# An antibody Fv against Burkholderia thailandensis BTH_I0359

The surface this antibody covers on BTH_I0359, a protein from Burkholderia thailandensis, is mostly helical, with a short stretch of strand. It mixes leucines and phenylalanines with charged and polar side chains. Every structure and effect on binding described here comes from computation, not experiment.

Target sequence: MQMIYNSPNYCVVEFPPQDGHHAMNSGGYEIVDKNAQREIFIDGELAARFREHVKQLIQAEPSLDEVDEFLGQFDSLMTQPVVLH

Starting Fv: VH: QVQLVQSGAEVKKPGASVKVSCKASGYTSRYYNINWMRQAPGQGLEWMGWISRLYGSTTYADKFQGRVTFTLDTSISTAYMELSRLRSDDTAVYYCARSESVLGQLDYWGQGTLVTVSS VL: DVVMTQSPLSLPVTLGQPASISCRSSQSSGNSVISSLLHWYLQKPGQSPQLLIYLVSSRASGVPDRFSGSGSGTDFTLKISRVEAEDVGVYYCMQTGQIPRTFGQGTKLEIK

In silico complex, binder last:
């Protein structure tokens, strides 16, 4: 696993596809709202959608505020307490 | 304040095309998609597809593939839906609405544009 | 395509009484996050639809707390604890877990 984004408000950890699970190159992502101390794990189709938008977002050279706004869409889905790193 | 303002009502003959505009104001994020829906008289809502503001890509519902085109003019914050080879059963109110890029709920809607197709 | 089935399609309600609308999807994703991509809209007479509830249970800005949403898997419910005259209109559920995006047929709520 690898942290791919870290701001004062959010972080994102990428989980690559595991051996024996190569059917799709989707992997998974942990998205953490640091202020709320909550997180969500997304995989499958949602992870694929997330990855495609992140690729385009990075190419646009966004500010931290712009990335945080994008990540904020997931706040209502975050039901898990943060696992401290 | 987010607002989506659509172009006015249109009357078309079968076989013609129509182009509906949707001008967005009051938000700065380019990370929302513009979706298009329609509602035939007395009927429910039907999703037609979207255009991504972030990279200009389009997704069309299969039913409309080959007849509909979504475009953007980012210089005036306007999205367009063009529907060709109109039939009488394309008579409907057409809506644009903004969605979250990944989760997809439609949080702000335009006022709707009535397109009437009659001979 | 995921078919969203609403029940009832017509809902006459006495003012001040509760109302409940069911929405059922034809497919289960098996993924709880994908299942949570279920939203509710109200279309008042002569108006555009407006977002009422998103992500099963989150109220949109400005929506009174007498509206609540619940559900999981394939079965979802919108409840109004006390119906007011301004609640008249057609209610739609919508899934955004799969393409194409699909709406339920609508439930017309009327005061009797």

Antibody residues carry H: or L: for the heavy or light chain and are numbered sequentially along each. Target residues have no prefix. Each step mutates the running best and is compared with it.

## L:S36M

Would L:S36M hurt the antibody's hold on the target?

Yes, it is predicted to hurt. L:Ser36 in CDR-L1 only grazes Leu77. The methionine variant cannot be placed reliably on the target, so its contacts offer no explanation, and serine stays.

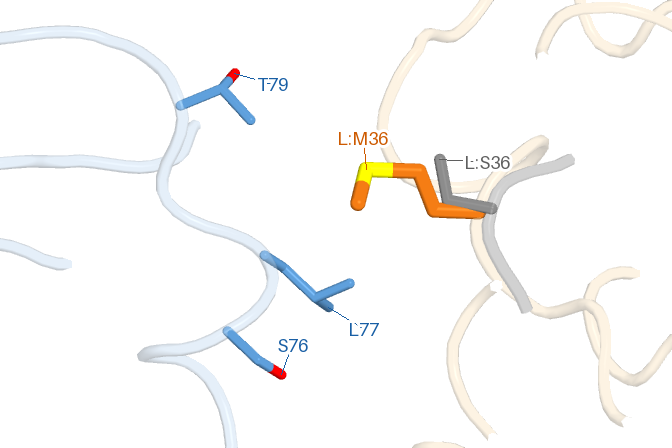
L:S36M near Ser76, Leu77 and Thr79, with the old side chain gray, the new one orange and target residues blue. Dashes in these pictures mark polar contacts in a single prediction; the text counts only contacts that most of the models share.

## L:S58N

Does L:S58N reduce binding?

No, predicted binding increases, and the mutation is kept. Serine and asparagine at this CDR-L2 position both just brush Ser76. The amide offers more hydrogen-bonding options, but no new contact accounts for the gain.

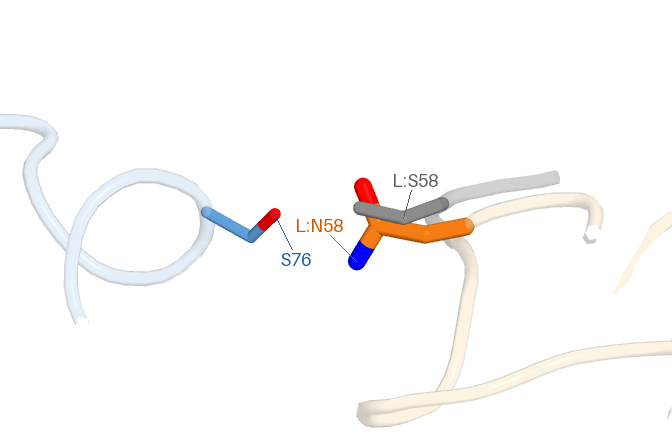
L:S58N beside Ser76.

## H:S101P

Is H:S101P enhancing, neutral or detrimental to affinity?

Enhancing, as modelled, so it joins the running best. H:Ser101 in CDR-H3 hydrogen-bonds to His53 and Gln73 and touches Phe70. Proline gives up those bonds and rests against Phe70 and Gln73, while the light chain gains contacts with Leu77 and Glu45. Its ring may stiffen the loop while presenting a nonpolar face to Phe70.

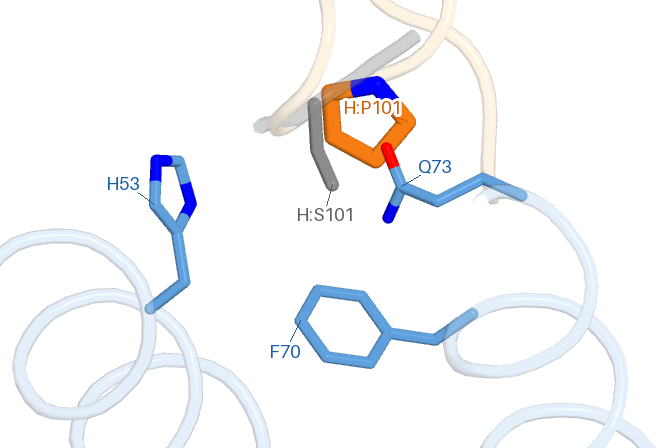
H:S101P with His53, Phe70 and Gln73.

## H:L103A

Were the antibody to carry H:L103A, how would it fare?

Likely far worse, so leucine stays. H:Leu103 in CDR-H3 lies against Gln73, Phe74 and Leu77, and its backbone bonds to Gln73. Alanine is probably too short to cover this hydrophobic patch, though the variant yields no dependable structure to check.

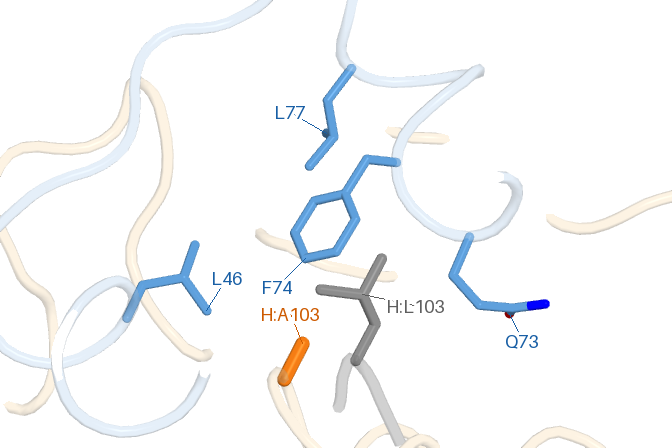
H:L103A with Leu46, Gln73, Phe74 and Leu77.

## H:R30T

Would H:R30T weaken the interaction?

Yes, the predicted loss is large, and the mutation is dropped. H:Arg30 in CDR-H1 forms a salt bridge with Glu66 and a hydrogen bond to the Ala60 backbone. Short, uncharged threonine makes no lasting contact. Neighboring H:Tyr31 also shifts from Glu69 to His53 and Gln73, so the cost may reflect a rearranged loop as well as lost bonds.

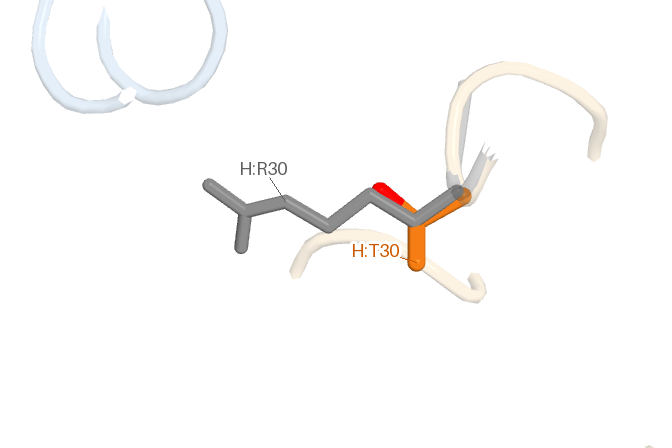
H:R30T, with the old binder laid onto the new pose and no target residue close enough to draw.

## L:N31Y

Does L:N31Y lower affinity?

No, predicted binding holds, but without a gain asparagine stays. L:Asn31 in CDR-L1 hydrogen-bonds to the side chain and backbone of Asp43, whereas tyrosine finds no consistent partner. L:Gly30 and L:Val33 pick up contacts with Glu45, which may offset the losses.

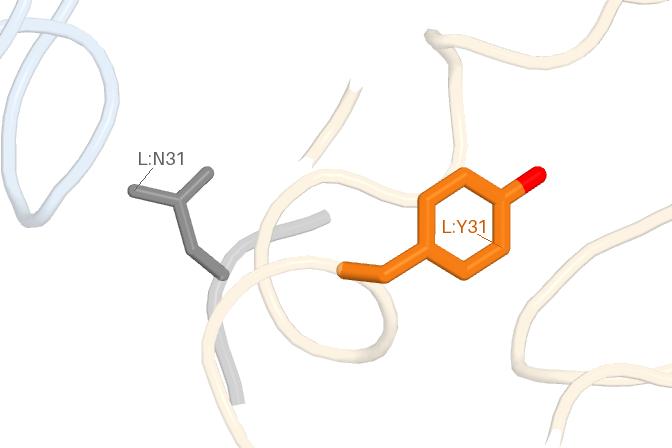
L:N31Y, with the old binder overlaid on the new pose and no target residue within drawing range.

## L:R101F

How should L:R101F be classed: enhancing, neutral or detrimental?

It is predicted to be enhancing and is carried forward. L:Arg101 in CDR-L3 puts a positive charge close to the target's Arg49. Phenylalanine instead packs against Arg49, as H:Trp50 now does too. The likely benefit is relief of repulsion together with aromatic surface, which suits an arginine partner.

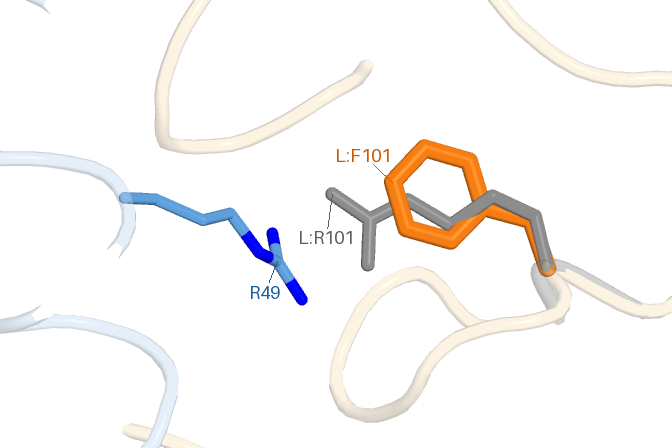
L:R101F beside Arg49, with the old binder laid onto the new pose.

## H:L103P

How would H:L103P compare with the running best?

Likely worse, and it is set aside. Proline still touches Gln73 but loses leucine's contacts with Phe74 and Leu77, and it has no backbone NH to donate to Gln73. H:Pro101 and H:Val102 also leave Phe70, suggesting a disturbance along CDR-H3.

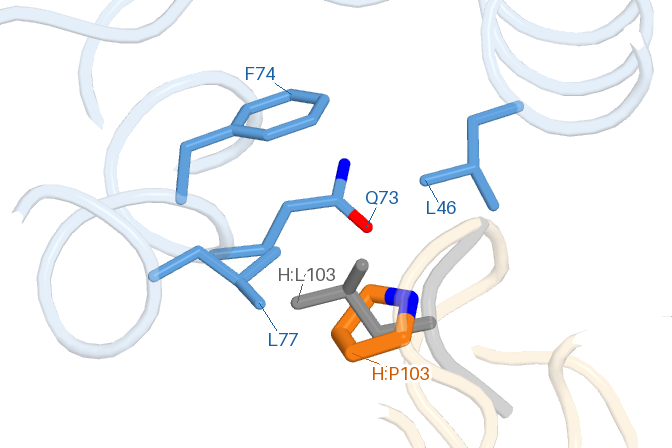
H:L103P with Leu46, Gln73, Phe74 and Leu77.

## H:L103V

Would H:L103V hurt binding?

No, it likely has no real effect, and leucine remains. Valine no longer reaches Leu77, but keeps the backbone bond to Gln73 and the packing against Gln73 and Phe74. A smaller branched hydrophobic residue appears sufficient.

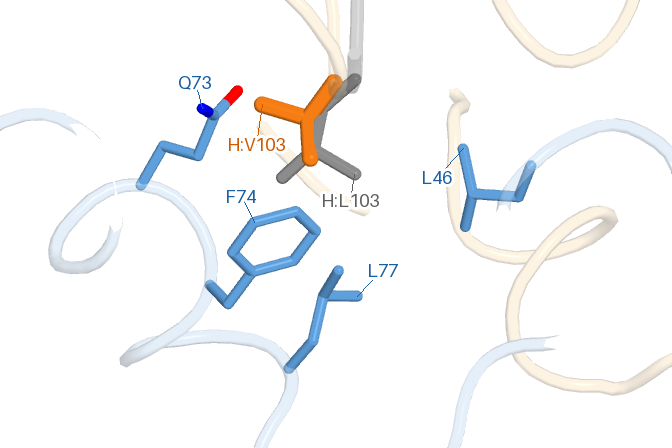
H:L103V with Leu46, Gln73, Phe74 and Leu77.

## H:Y55L and H:S57Y

Do H:Y55L and H:S57Y together reduce binding?

No, computed binding improves, and both CDR-H2 mutations are kept. H:Leu55 preserves tyrosine's packing against Gln56 and Gln59 without its bond to the Gln59 backbone. H:Tyr57 trades serine's hydrogen bond to Gln56 for packing against Glu52 and Gln56. H:Leu54 also reaches His53, suggesting a closer fit along the helix, though this step cannot divide the credit.

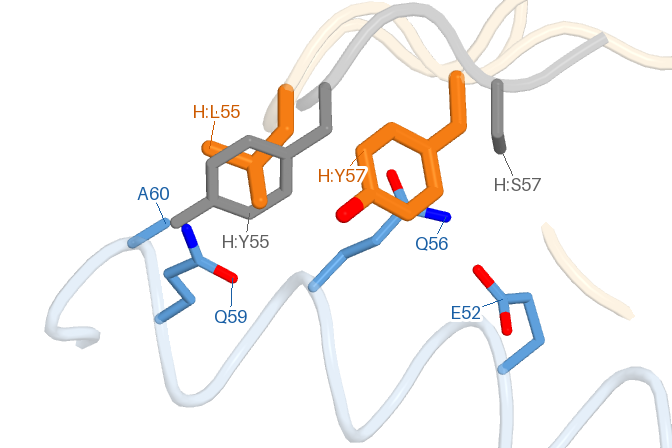
H:Y55L and H:S57Y with Glu52, Gln56, Gln59 and Ala60.

## H:L103A on the updated running best

Is H:L103A enhancing, neutral or detrimental in this background?

Strongly detrimental in the prediction, and again discarded. Alanine retains the backbone bond to Gln73 but loses leucine's packing against Leu46, Gln73, Phe74 and Leu77. Since valine is tolerated, the position seems to need enough nonpolar bulk to reach Phe74.

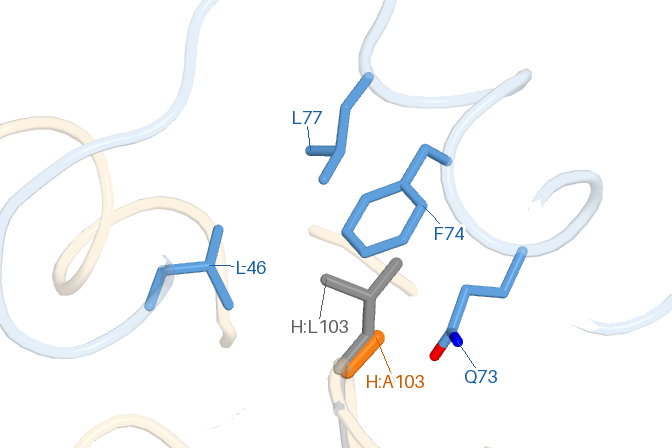
H:L103A among Leu46, Gln73, Phe74 and Leu77.

## L:V33I and L:N58S

Were the antibody to carry L:V33I and L:N58S, how would it fare?

Likely on par, so neither is adopted. Isoleucine in CDR-L1 meets Ile40 just as valine does, while the restored serine loses asparagine's faint touch on Ser76. The earlier advantage of L:Asn58 may depend on background or be offset here by isoleucine.

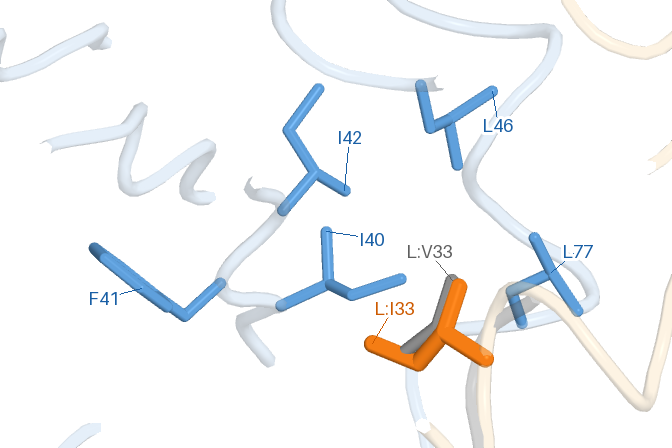
L:V33I with Ile40, Phe41, Ile42, Leu46 and Leu77.

## H:V102L

Would H:V102L loosen the antibody's grip?

Yes, it is predicted to, so valine stays. H:Val102 in CDR-H3 nestles among Leu46, Arg49, Phe50, Phe70, Gln73 and Phe74. Leucine keeps the backbone bonds to Arg49 and Gln73 but exchanges Leu46 for His53, and CDR-H2 loses contacts with Arg49 and Gln56. The longer side chain may fit this pocket only by displacing its neighbors.

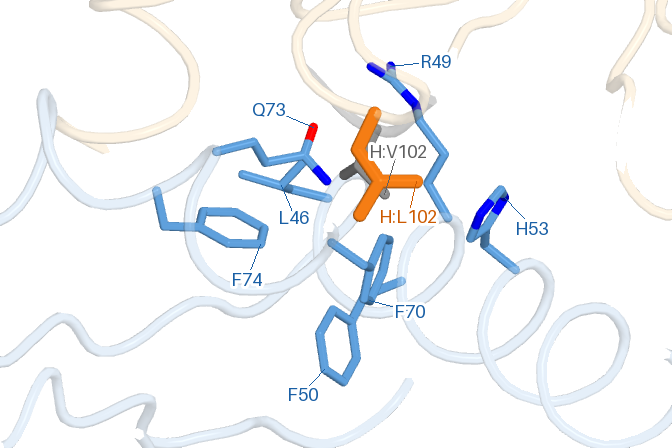
H:V102L with Leu46, Arg49, Phe50, His53, Phe70, Gln73 and Phe74.

## L:S36W

Does L:S36W reduce binding?

No, binding is expected to hold, and the running best is unchanged. Serine's slight contact with Leu77 disappears, and tryptophan does not settle against the target. Size alone therefore seems unable to explain the earlier methionine result.

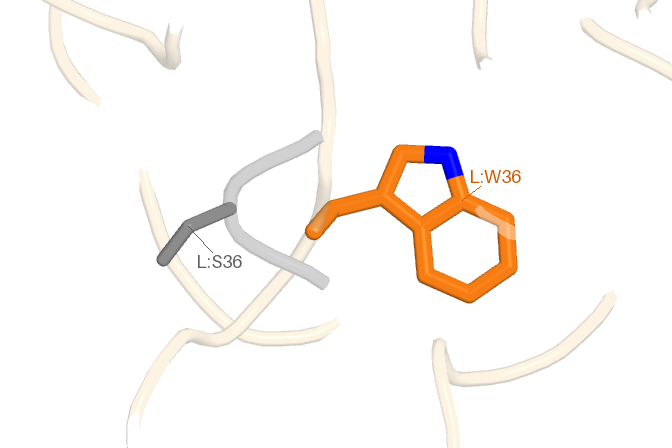
L:S36W, with the old binder superposed on the new pose and no target residue near enough to show.

## H:R30W

Does H:R30W count as enhancing, neutral or detrimental?

Detrimental, by prediction, so arginine is retained. Tryptophan lies against Leu57 and Glu66 and hydrogen-bonds to Glu66, but gives up the salt bridge and the bond to Ala60. CDR-H2 also loses contacts with His53 and Gln56. The new packing apparently does not repay these losses.

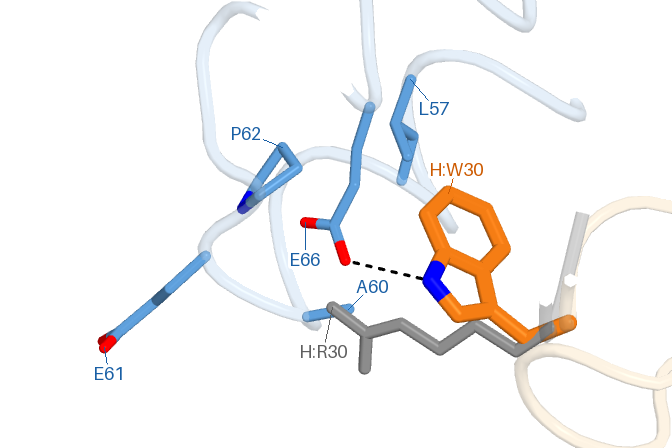
H:R30W with Leu57, Ala60, Glu61, Pro62 and Glu66.

## H:P101T

How would H:P101T fare against the running best?

Likely far worse, and proline stays. Threonine still touches His53 and hydrogen-bonds to Gln73, but loses proline's packing against Phe70 and Gln73. H:Tyr31 also leaves Glu69 and Phe70. As with serine, a hydroxyl seems a poor substitute for the rigid nonpolar ring.

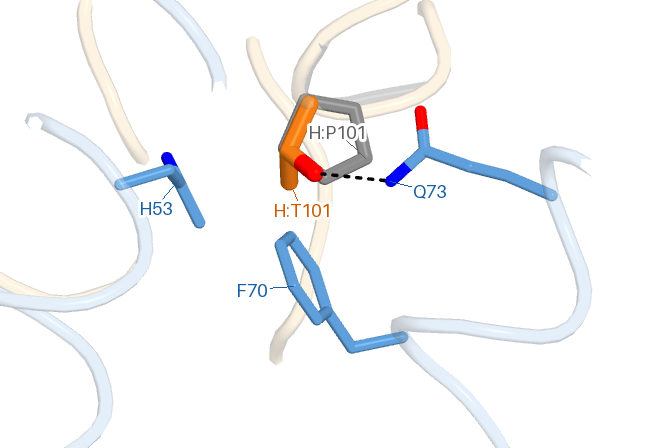
H:P101T with His53, Phe70 and Gln73.

## H:Y57S

Would H:Y57S hurt binding?

No, likely no real effect, and tyrosine is left in place. Serine regains its hydrogen bond to Gln56 in exchange for the ring's packing against Glu52 and Gln56. Because H:Leu55 is still present, this suggests that H:Y55L supplies most of the earlier paired gain.

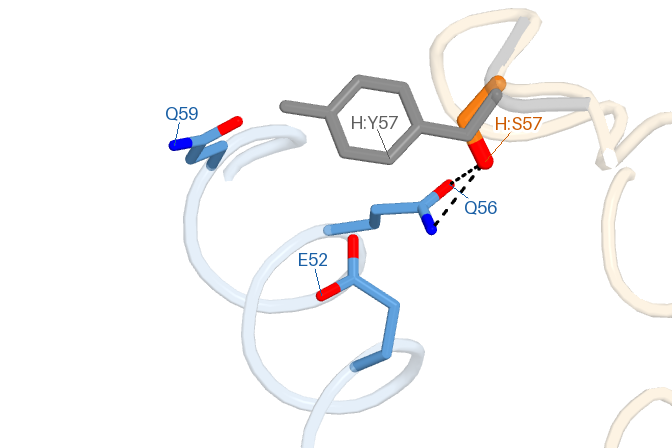
H:Y57S with Glu52, Gln56 and Gln59.

## H:R30T and H:Y31S

Do H:R30T and H:Y31S together lower affinity?

No, modelled binding holds, though the pair is not carried forward. Threonine again loses the links to Ala60 and Glu66. H:Ser31 gives up tyrosine's packing against Glu69 and Phe70 and bonds to His53 through its backbone. The smaller neighbor may let CDR-H1 adapt, but the background has also changed since H:R30T was tried alone, so the cause is uncertain.

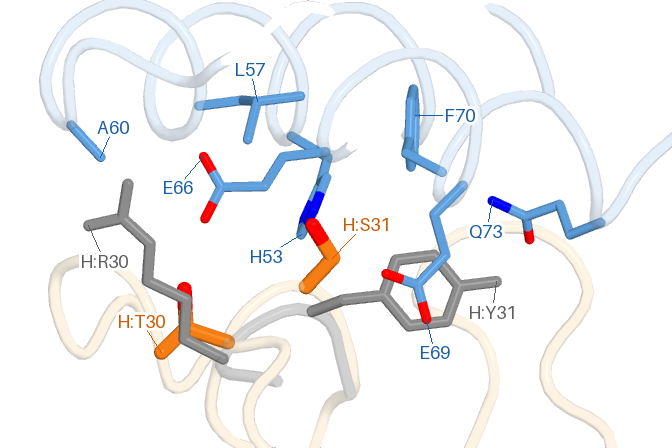
H:R30T and H:Y31S with His53, Leu57, Ala60, Glu66, Glu69, Phe70 and Gln73.

## What the target wants from a binder

The best design overall carries H:Y55L, H:S57Y, H:S101P, L:S58N and L:R101F, and is predicted to bind far better than the start.

Final Fv: VH: QVQLVQSGAEVKKPGASVKVSCKASGYTSRYYNINWMRQAPGQGLEWMGWISRLLGYTTYADKFQGRVTFTLDTSISTAYMELSRLRSDDTAVYYCARSEPVLGQLDYWGQGTLVTVSS VL: DVVMTQSPLSLPVTLGQPASISCRSSQSSGNSVISSLLHWYLQKPGQSPQLLIYLVSNRASGVPDRFSGSGSGTDFTLKISRVEAEDVGVYYCMQTGQIPFTFGQGTKLEIK

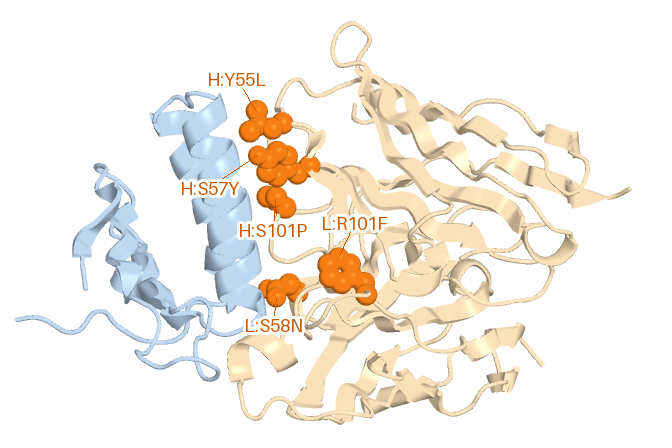
The whole final complex, with the target pale blue, the binder pale orange and side chains that differ from the start as orange spheres.

The predictions favor a nonpolar CDR-H3 at the heart of the interface: proline at H:101 against Phe70, valine at H:102 in the pocket lined by Phe50, Phe70 and Phe74, and leucine or valine at H:103 against Phe74. Backbone hydrogen bonds to Arg49 and Gln73 accompany this packing.

Around that core, they favor phenylalanine at L:101 beside Arg49 and probably leucine at H:55 along Gln56 and Gln59. Arginine at H:30, paired with Glu66, is preferred at least while H:Tyr31 is present. Asparagine at L:58 helps in one background for no evident reason, while H:57 and L:31 each accept tyrosine or a small polar residue.

The predictions argue against a positive charge facing Arg49, serine or threonine at H:101, leucine at H:102, alanine or proline at H:103, and methionine at L:36.